The starting design is a 126-residue nanobody, modelled against a YheC/YheD family protein from Bacillales.

Target sequence: MRQVADKWNKFDVLKRHKGVARHIPPMLSYNAENLRQMLDSHDFIVAKPLIGTGGNGVVKIVKISEDLYSCHYRRKNVKLDSWNKLIEHINRIRRGRNYMLQKGIHLITIQGKPVDYRVKMVKDKSIWKITAVVARVARTGQFVTNLCNGGTMLKGFEALRSTYPSNTAKLKKRTMTGVARTSTRLLEKEYPGIGSLGFDFGVDQKGKIWMFEVNTRPS

Starting nanobody: EVQLVESGGGVVQPGGSLRLSCAASGFLIRLDDMYWYRQAAGIERELIASIFVLGFTEYVKSVKGRFTISRDNSENTMYLQMNSLRAEDTGLYYCAKLKYDDDDEVTLNDEKYLYWGQGTLVTVSS

Backbone model:
Amino acid sequence: MRQVADKWNKFDVLKRHKGVARHIPPMLSYNAENLRQMLDSHDFIVAKPLIGTGGNGVVKIVKISEDLYSCHYRRKNVKLDSWNKLIEHINRIRRGRNYMLQKGIHLITIQGKPVDYRVKMVKDKSIWKITAVVARVARTGQFVTNLCNGGTMLKGFEALRSTYPSNTAKLKKRTMTGVARTSTRLLEKEYPGIGSLGFDFGVDQKGKIWMFEVNTRPS
Amino acid sequence: EVQLVESGGGVVQPGGSLRLSCAASGFLIRLDDMYWYRQAAGIERELIASIFVLGFTEYVKSVKGRFTISRDNSENTMYLQMNSLRAEDTGLYYCAKLKYDDDDEVTLNDEKYLYWGQGTLVTVSS
Repeated sequence: MRQVADKWNKFDVLKRHKGVARHIPPMLSYNAENLRQMLDSHDFIVAKPLIGTGGNGVVKIVKISEDLYSCHYRRKNVKLDSWNKLIEHINRIRRGRNYMLQKGIHLITIQGKPVDYRVKMVKDKSIWKITAVVARVARTGQFVTNLCNGGTMLKGFEALRSTYPSNTAKLKKRTMTGVARTSTRLLEKEYPGIGSLGFDFGVDQKGKIWMFEVNTRPS
Repeated sequence: EVQLVESGGGVVQPGGSLRLSCAASGFLIRLDDMYWYRQAAGIERELIASIFVLGFTEYVKSVKGRFTISRDNSENTMYLQMNSLRAEDTGLYYCAKLKYDDDDEVTLNDEKYLYWGQGTLVTVSS
């Protein structure tokens, strides 16, 4: 099975299609100027390595006030009282890796805990199948929902029903799977030989569906 | 209930054109992925064209560049424009859509999970 590890390249392909692009949060490549621009425009920023798995290296960054920032990495949330200290702190986390910046999205919660949704797709013979639509509920106090750090897994429809009436939950699930199916074909056209994809979605507090990540080896 | 009714099949010379229609009822075509399949004698049904809910289209190699899938959401109808027809395009043409079960997994392009029309016959002969 072909692997495509670079997150930016996959999103670049997907952003060419307007129907998919509207589900992708604003994003820029990492540099200090782009970080300043995005922190001035958005409530919070998520910085991610271009290559990596399991939420490793993912950082939440907030501008609290002029020259006061917070940086949430793994289980630590530190305050930094200058721009230079923020940049130095992020550079220690990055360890020379290339990063991307993505607008932070205020997700709906289940009992105060952030939730995302994974649509898993596998190519079997010549046919792409959806093999799972699962919700991942973060641990108390975490902003990332990855399963390797003790998140809770639910069926995606059941998790959506905790927030929405059944008809709305069905429509949300169909939107996620519809975006995943179209995205799968766009990616396969650009990258022949892929056979396994995971799409990570979130629902914001206004009900809009956002796609945060695409993996070629989802677990 | 879901119904799919194909029309527009007929006899045409090689190099000719036909436009197939698939009238849908019981659902809104703009909310679903839609497919054209064909079946030549002695062969399994073959997926030949797809149009996804977000408007992306896809074709198998043998028809790419000659066939165009489209839909008219106001008429709830899908089309297949077939140009430069060849003898090997002869067959029974079906439109199809996925059966959705919002509580279960959806399998894309799995024939047992599709609603089918009755088919329309296309014959390409000199």

Numbering runs sequentially along each chain, not by an antibody scheme. The binder lies along a target helix, where its D32, D33 and E58 form salt bridges with target R174, R181 and R185, respectively. CDR2 adds nonpolar contacts, and CDR3 reaches from the helix to nearby strands. Every structure and binding outcome here comes from prediction rather than experiment.

Each round makes one or more swaps in the best binder so far, called the reference.

## Round 1: E58W

Binder E58 pairs with target R185. Does E58W bind better or worse than the reference?

Worse, the prediction says. The variant cannot be placed reliably, plausibly because tryptophan gives up the charge pairing.

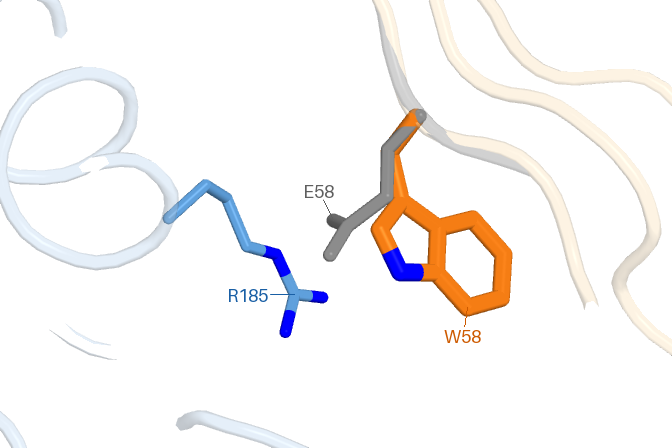
E58W overlaid on the earlier pose near target R185, with the old side chain gray, the new one orange and target residues blue. The close-ups each come from a single predicted structure, whose polar contacts are dashed; only those that persist from model to model count as bonds in the text.

## Round 2: L98W

Binder L98, in CDR3, only grazes target R181. Does L98W cost us any binding?

Yes, predicted binding drops. No dependable pose emerges, and the large ring may simply lack room.

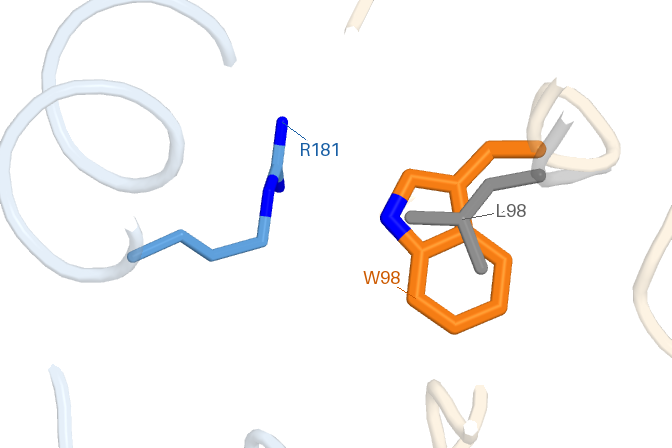
L98W beside target R181.

## Round 3: F56L

In CDR2, F56 rests against target R185 and L186. What does F56L do to affinity?

It raises predicted affinity and becomes the reference. Leucine keeps both contacts and adds target T182, although binder E105 leaves target A132. A smaller, branched side chain probably fits the helix better than a flat ring.

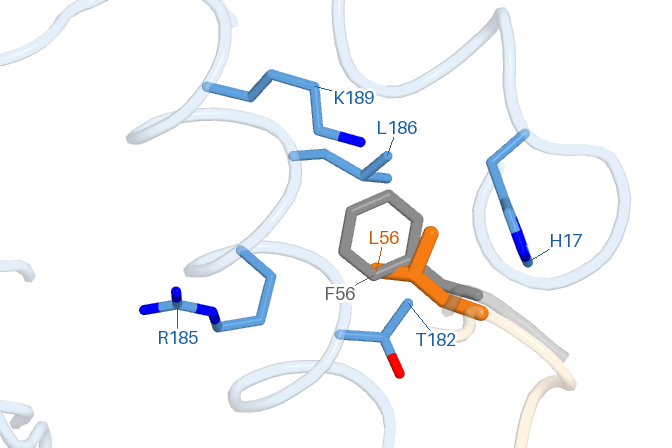
F56L among target T182, R185 and L186.

## Round 4: D101S

Binder D101, in CDR3, just brushes target K173. Would D101S bind less well than the reference?

No, it is expected to bind about as well, and D101 stays. Serine is equally peripheral. Its neighbours gain contacts, including a salt bridge from binder D102 to target K170, without evident benefit.

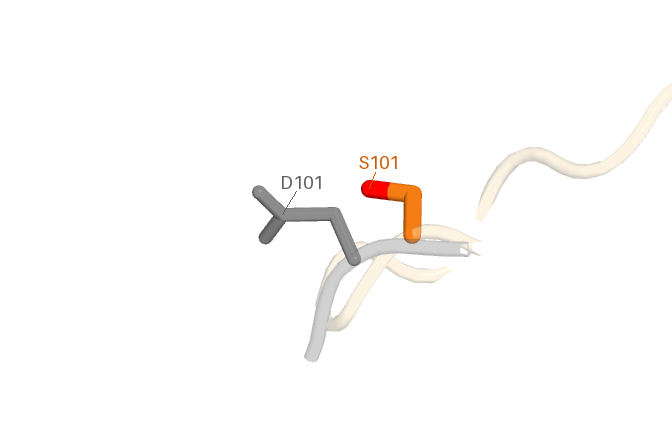
D101S, with no target residue close enough to draw.

## Round 5: L54D

In CDR2, L54 nestles among target G19, V20, V179 and T182, with a backbone hydrogen bond to target H17. Is L54D a weaker or stronger partner?

Far weaker, as modelled, with no trustworthy pose. Burying a charge in this largely nonpolar patch is probably costly.

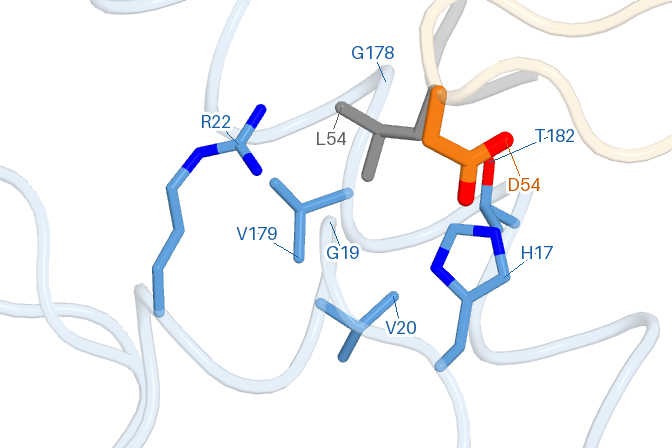
L54D overlaid on the earlier pose among target H17, V20, V179 and T182.

## Round 6: L54I

With leucine still in that patch, what should we expect from its isomer, in L54I?

Binding is predicted to be severely impaired, and placement is again uncertain. Hydrophobicity alone seems insufficient: isoleucine branches nearer the backbone and may not fit where leucine does.

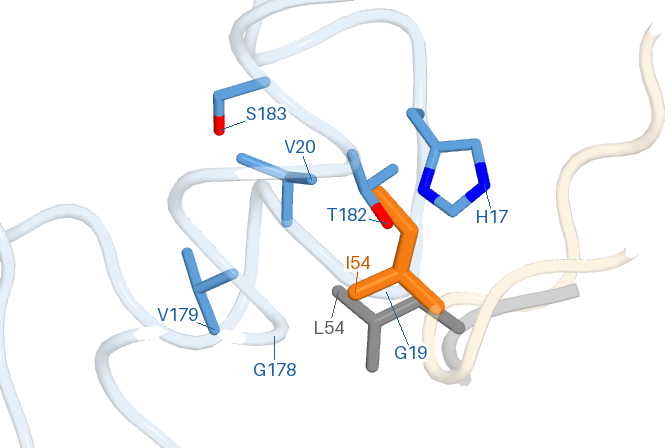
L54I overlaid on the earlier pose among target V20, V179 and T182.

## Round 7: F52L+E105I+T107V

F52 in CDR2 touches target R185, while E105 and T107 in CDR3 touch target T131 and K129, respectively. Does F52L+E105I+T107V bind better or worse?

Better, by prediction, and all three swaps enter the reference. L52 meets target T182, I105 skims target I130, and V107 stays against target K129. Binder D102 gains a salt bridge to target K170. Aliphatic side chains may suit these surfaces, but no single swap can take the credit.

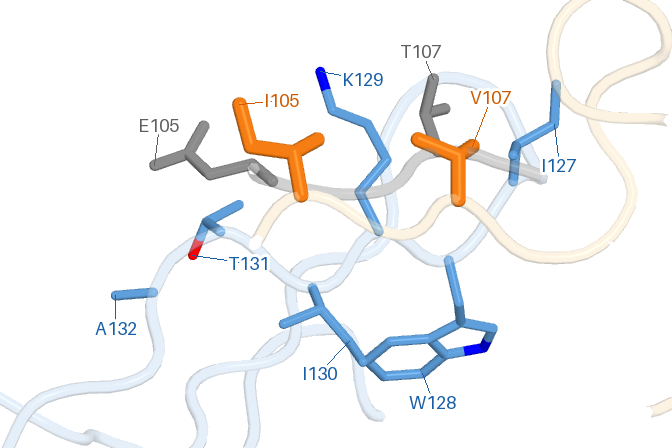
E105I and T107V beside target K129, I130 and T131.

## Round 8: D33W

In CDR1, D33 forms a salt bridge with target R181. Is there a price for D33W?

Yes, a large loss of predicted binding. The model finds no convincing arrangement, likely because a bulky neutral ring displaces the arginine's charge partner.

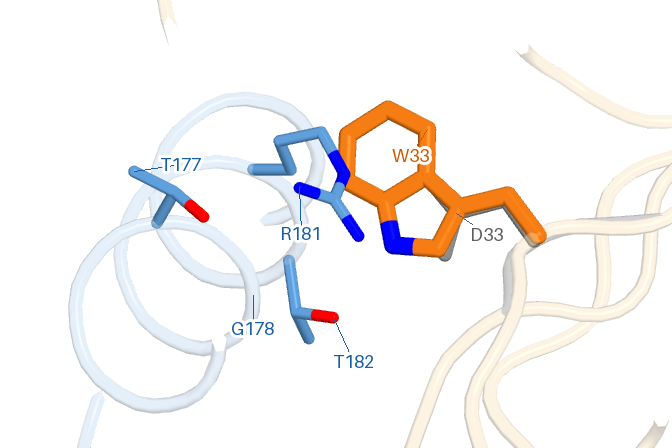
D33W overlaid on the earlier pose near target G178 and R181.

## Round 9: E58S+D104S+I105P

Binder E58 pairs with target R185, D104 pairs with target K173 and touches V133, and I105 grazes target I130. How does E58S+D104S+I105P change affinity?

It lowers computed affinity sharply and leaves the pose unresolved. Two acidic partners disappear and proline may distort CDR3, but we cannot separate these effects.

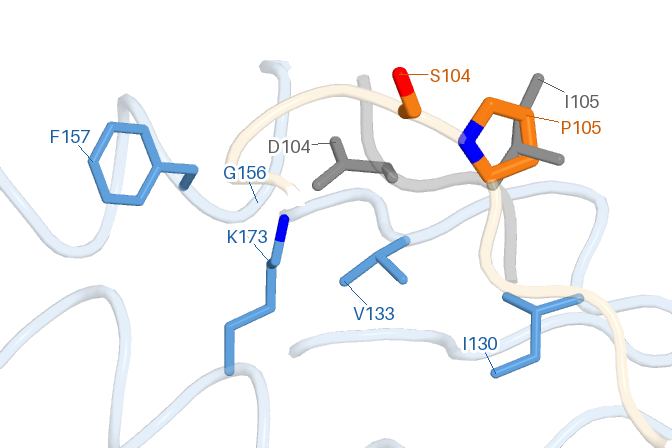
D104S and I105P overlaid on the earlier pose near target I130, V133 and K173.

## Round 10: L98D

Binder L98 now leans against target R181. Would L98D bind less well?

No, it is predicted to bind far better, and becomes the reference. D98 itself makes no persistent target contact. Elsewhere, binder D103 and D104 gain salt bridges to target K155 and R174, respectively, and I105 meets target T131, while D102 loses its bridge to target K170. A small acid may suit this basic neighbourhood better than leucine or tryptophan, letting CDR3 settle differently.

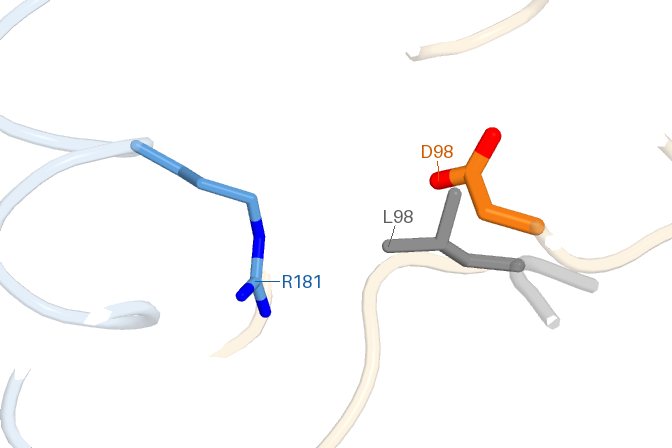
L98D near target R181.

## Round 11: L52Y

Binder L52 lies against target T182 and R185. Does L52Y make a weaker or stronger partner?

Much weaker, the prediction suggests. Tyrosine touches and hydrogen-bonds to R185 but leaves T182. Binder L31 and I105 lose target L171 and A132, respectively, although D98 gains a salt bridge to target R181. The larger side chain may shift how the binder sits.

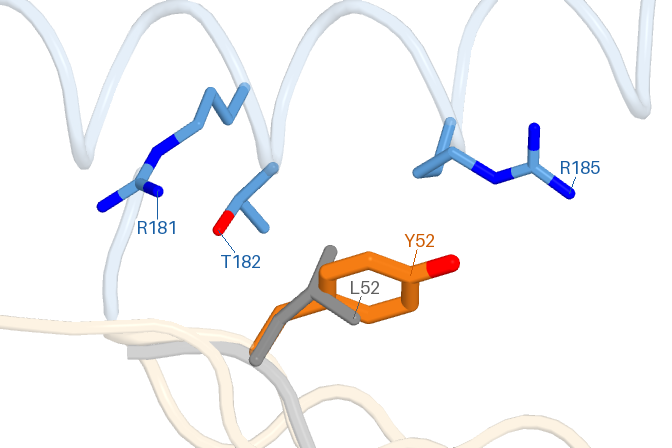
L52Y beside target R181, T182 and R185.

## Round 12: I105D

Binder I105 rests on target strand residues T131 and A132. What is the outlook for I105D?

Modelled binding is greatly impaired. Yet D105 pairs with target K173, touches V133 and makes a backbone hydrogen bond with A132. Against these and other gains, binder Y100 loses its hydrogen bond to target R181, and D103 its bridge to target K155. Those losses, plus the cost of stripping water from an acid, may outweigh the new contacts.

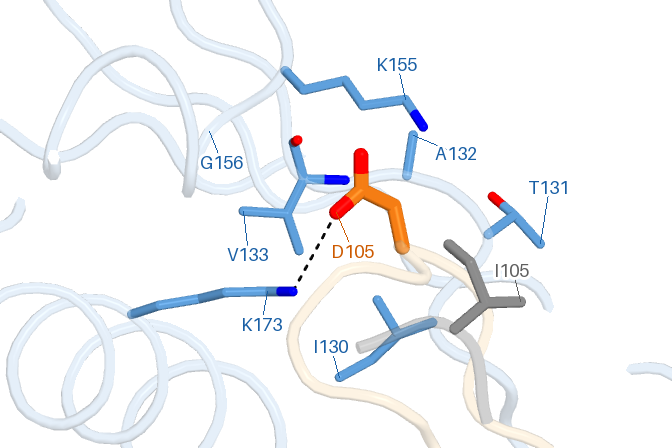
I105D among target A132, V133 and K173.

## Round 13: E58W

In the current reference, E58 both lies against target R185 and pairs with its charge. Does E58W bind better or worse in this setting?

Far worse, as computed, with no reliable pose. Tryptophan's broad surface apparently cannot substitute for the salt bridge in either background.

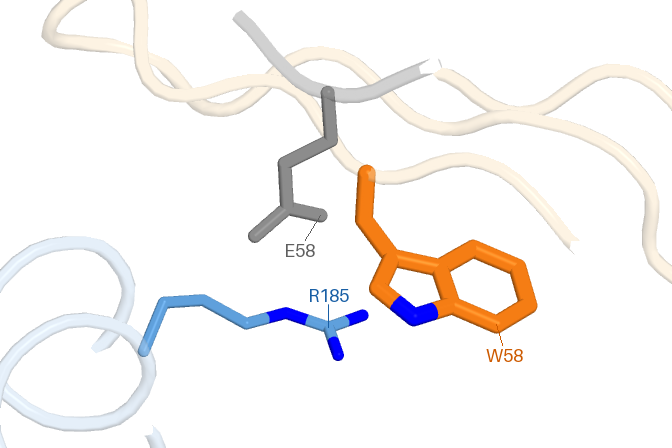
E58W beside target R185.

## Round 14: N109G

Binder N109, in CDR3, has no lasting target contact in the reference. Does N109G cost anything?

Yes, predicted binding falls steeply. Glycine makes no stable contact either, but binder D104 loses its bridge to target R174 while gaining contact with V133, and I105 leaves target A132. Glycine's flexibility may unsettle the loop.

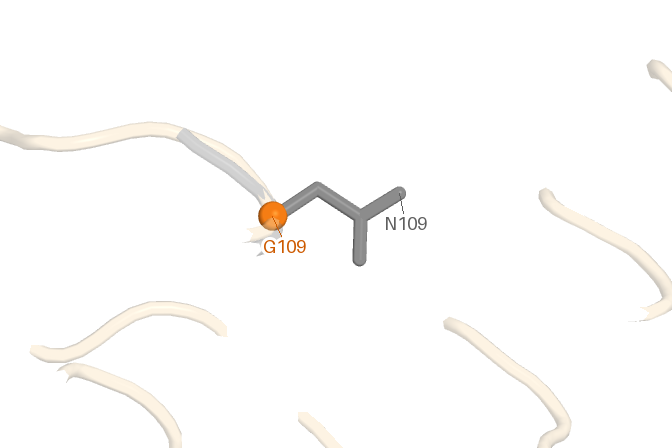
N109G, with no target residue near enough to show.

## Round 15: D102W

In CDR3, D102 makes a backbone hydrogen bond to target K173. What happens to affinity with D102W?

Predicted affinity drops greatly. Tryptophan keeps that bond and adds contact with target K170 and R174, but binder D103 and D104 lose their bridges to target K155 and R174. The ring probably disturbs more valuable interactions than it makes.

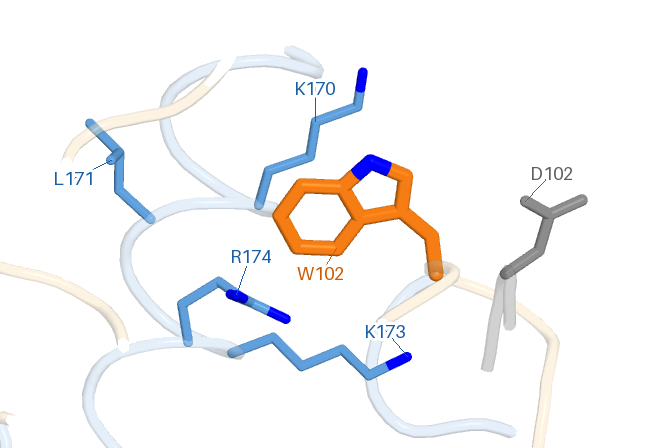
D102W among target K170, K173 and R174.

## Round 16: I105L

Binder I105 still sits against target T131 and A132. Would I105L bind less well?

No, about as well by prediction, so I105 stays. Leucine keeps both contacts and adds target I130. This position seems less particular about branching than binder position 54.

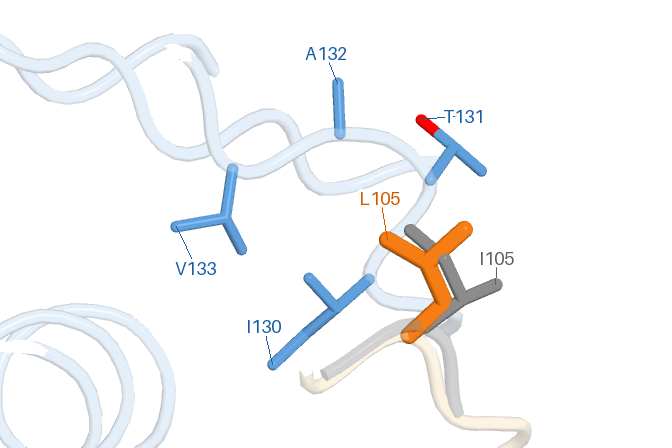
I105L beside target I130, T131 and A132.

## Round 17: Y100E

In CDR3, Y100 lies against target R174 and hydrogen-bonds to target R181. Is Y100E a weaker or stronger partner?

Weaker, it appears from the model. Glutamate forms salt bridges with both arginines, but binder D103 and D104 lose theirs to target K155 and R174. The added acid may compete with existing pairs while giving up the ring's packing.

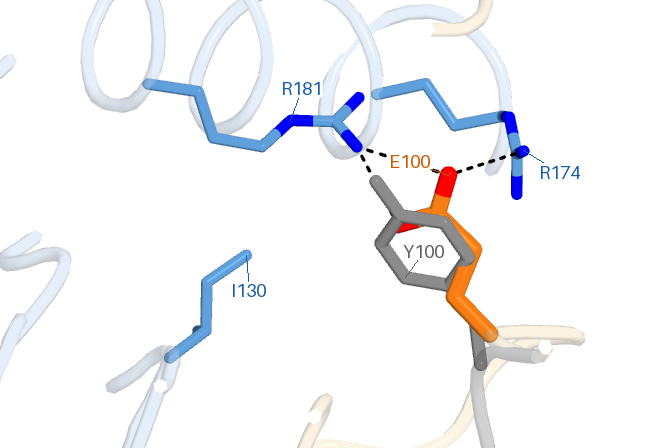
Y100E near target R174 and R181.

## What the target wants

The best design is the round 10 reference, F52L+F56L+L98D+E105I+T107V. It is predicted to bind far better than the start, with a confidently modelled interface.

Final nanobody: EVQLVESGGGVVQPGGSLRLSCAASGFLIRLDDMYWYRQAAGIERELIASILVLGLTEYVKSVKGRFTISRDNSENTMYLQMNSLRAEDTGLYYCAKDKYDDDDIVVLNDEKYLYWGQGTLVTVSS

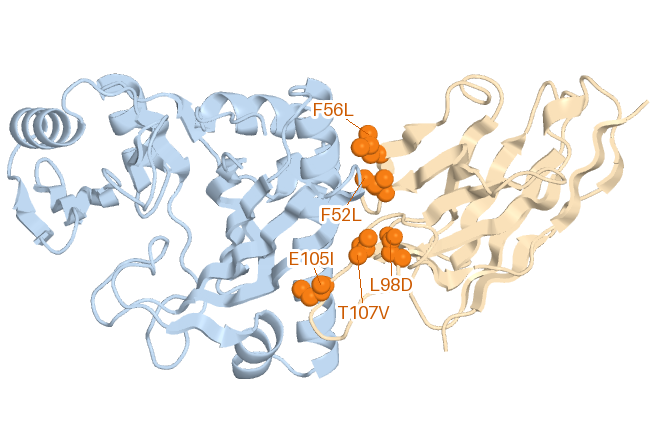
The final complex, with the target pale blue, the binder pale orange and side chains changed from the start as orange spheres.

The predictions favor acids facing the target's basic residues: binder D32 at target R174, D33 at R181, E58 at R185, D103 at K155, and D104 at K173 and R174. They also favor aspartate at binder position 98, apparently for indirect reasons, and tyrosine over glutamate at 100.

Around target T182, they favor leucine at binder positions 54 and 56, and leucine over tyrosine at 52. Along the target strand, isoleucine or leucine suits binder position 105, while binder V106 and L108 make backbone hydrogen bonds with target I130 and W128.

They disfavor tryptophan at binder positions 33, 58, 98 and 102, aspartate at 54 or 105, isoleucine at 54, and glycine at 109. Judge each swap across the whole interface, because a new contact can come at the expense of better ones nearby.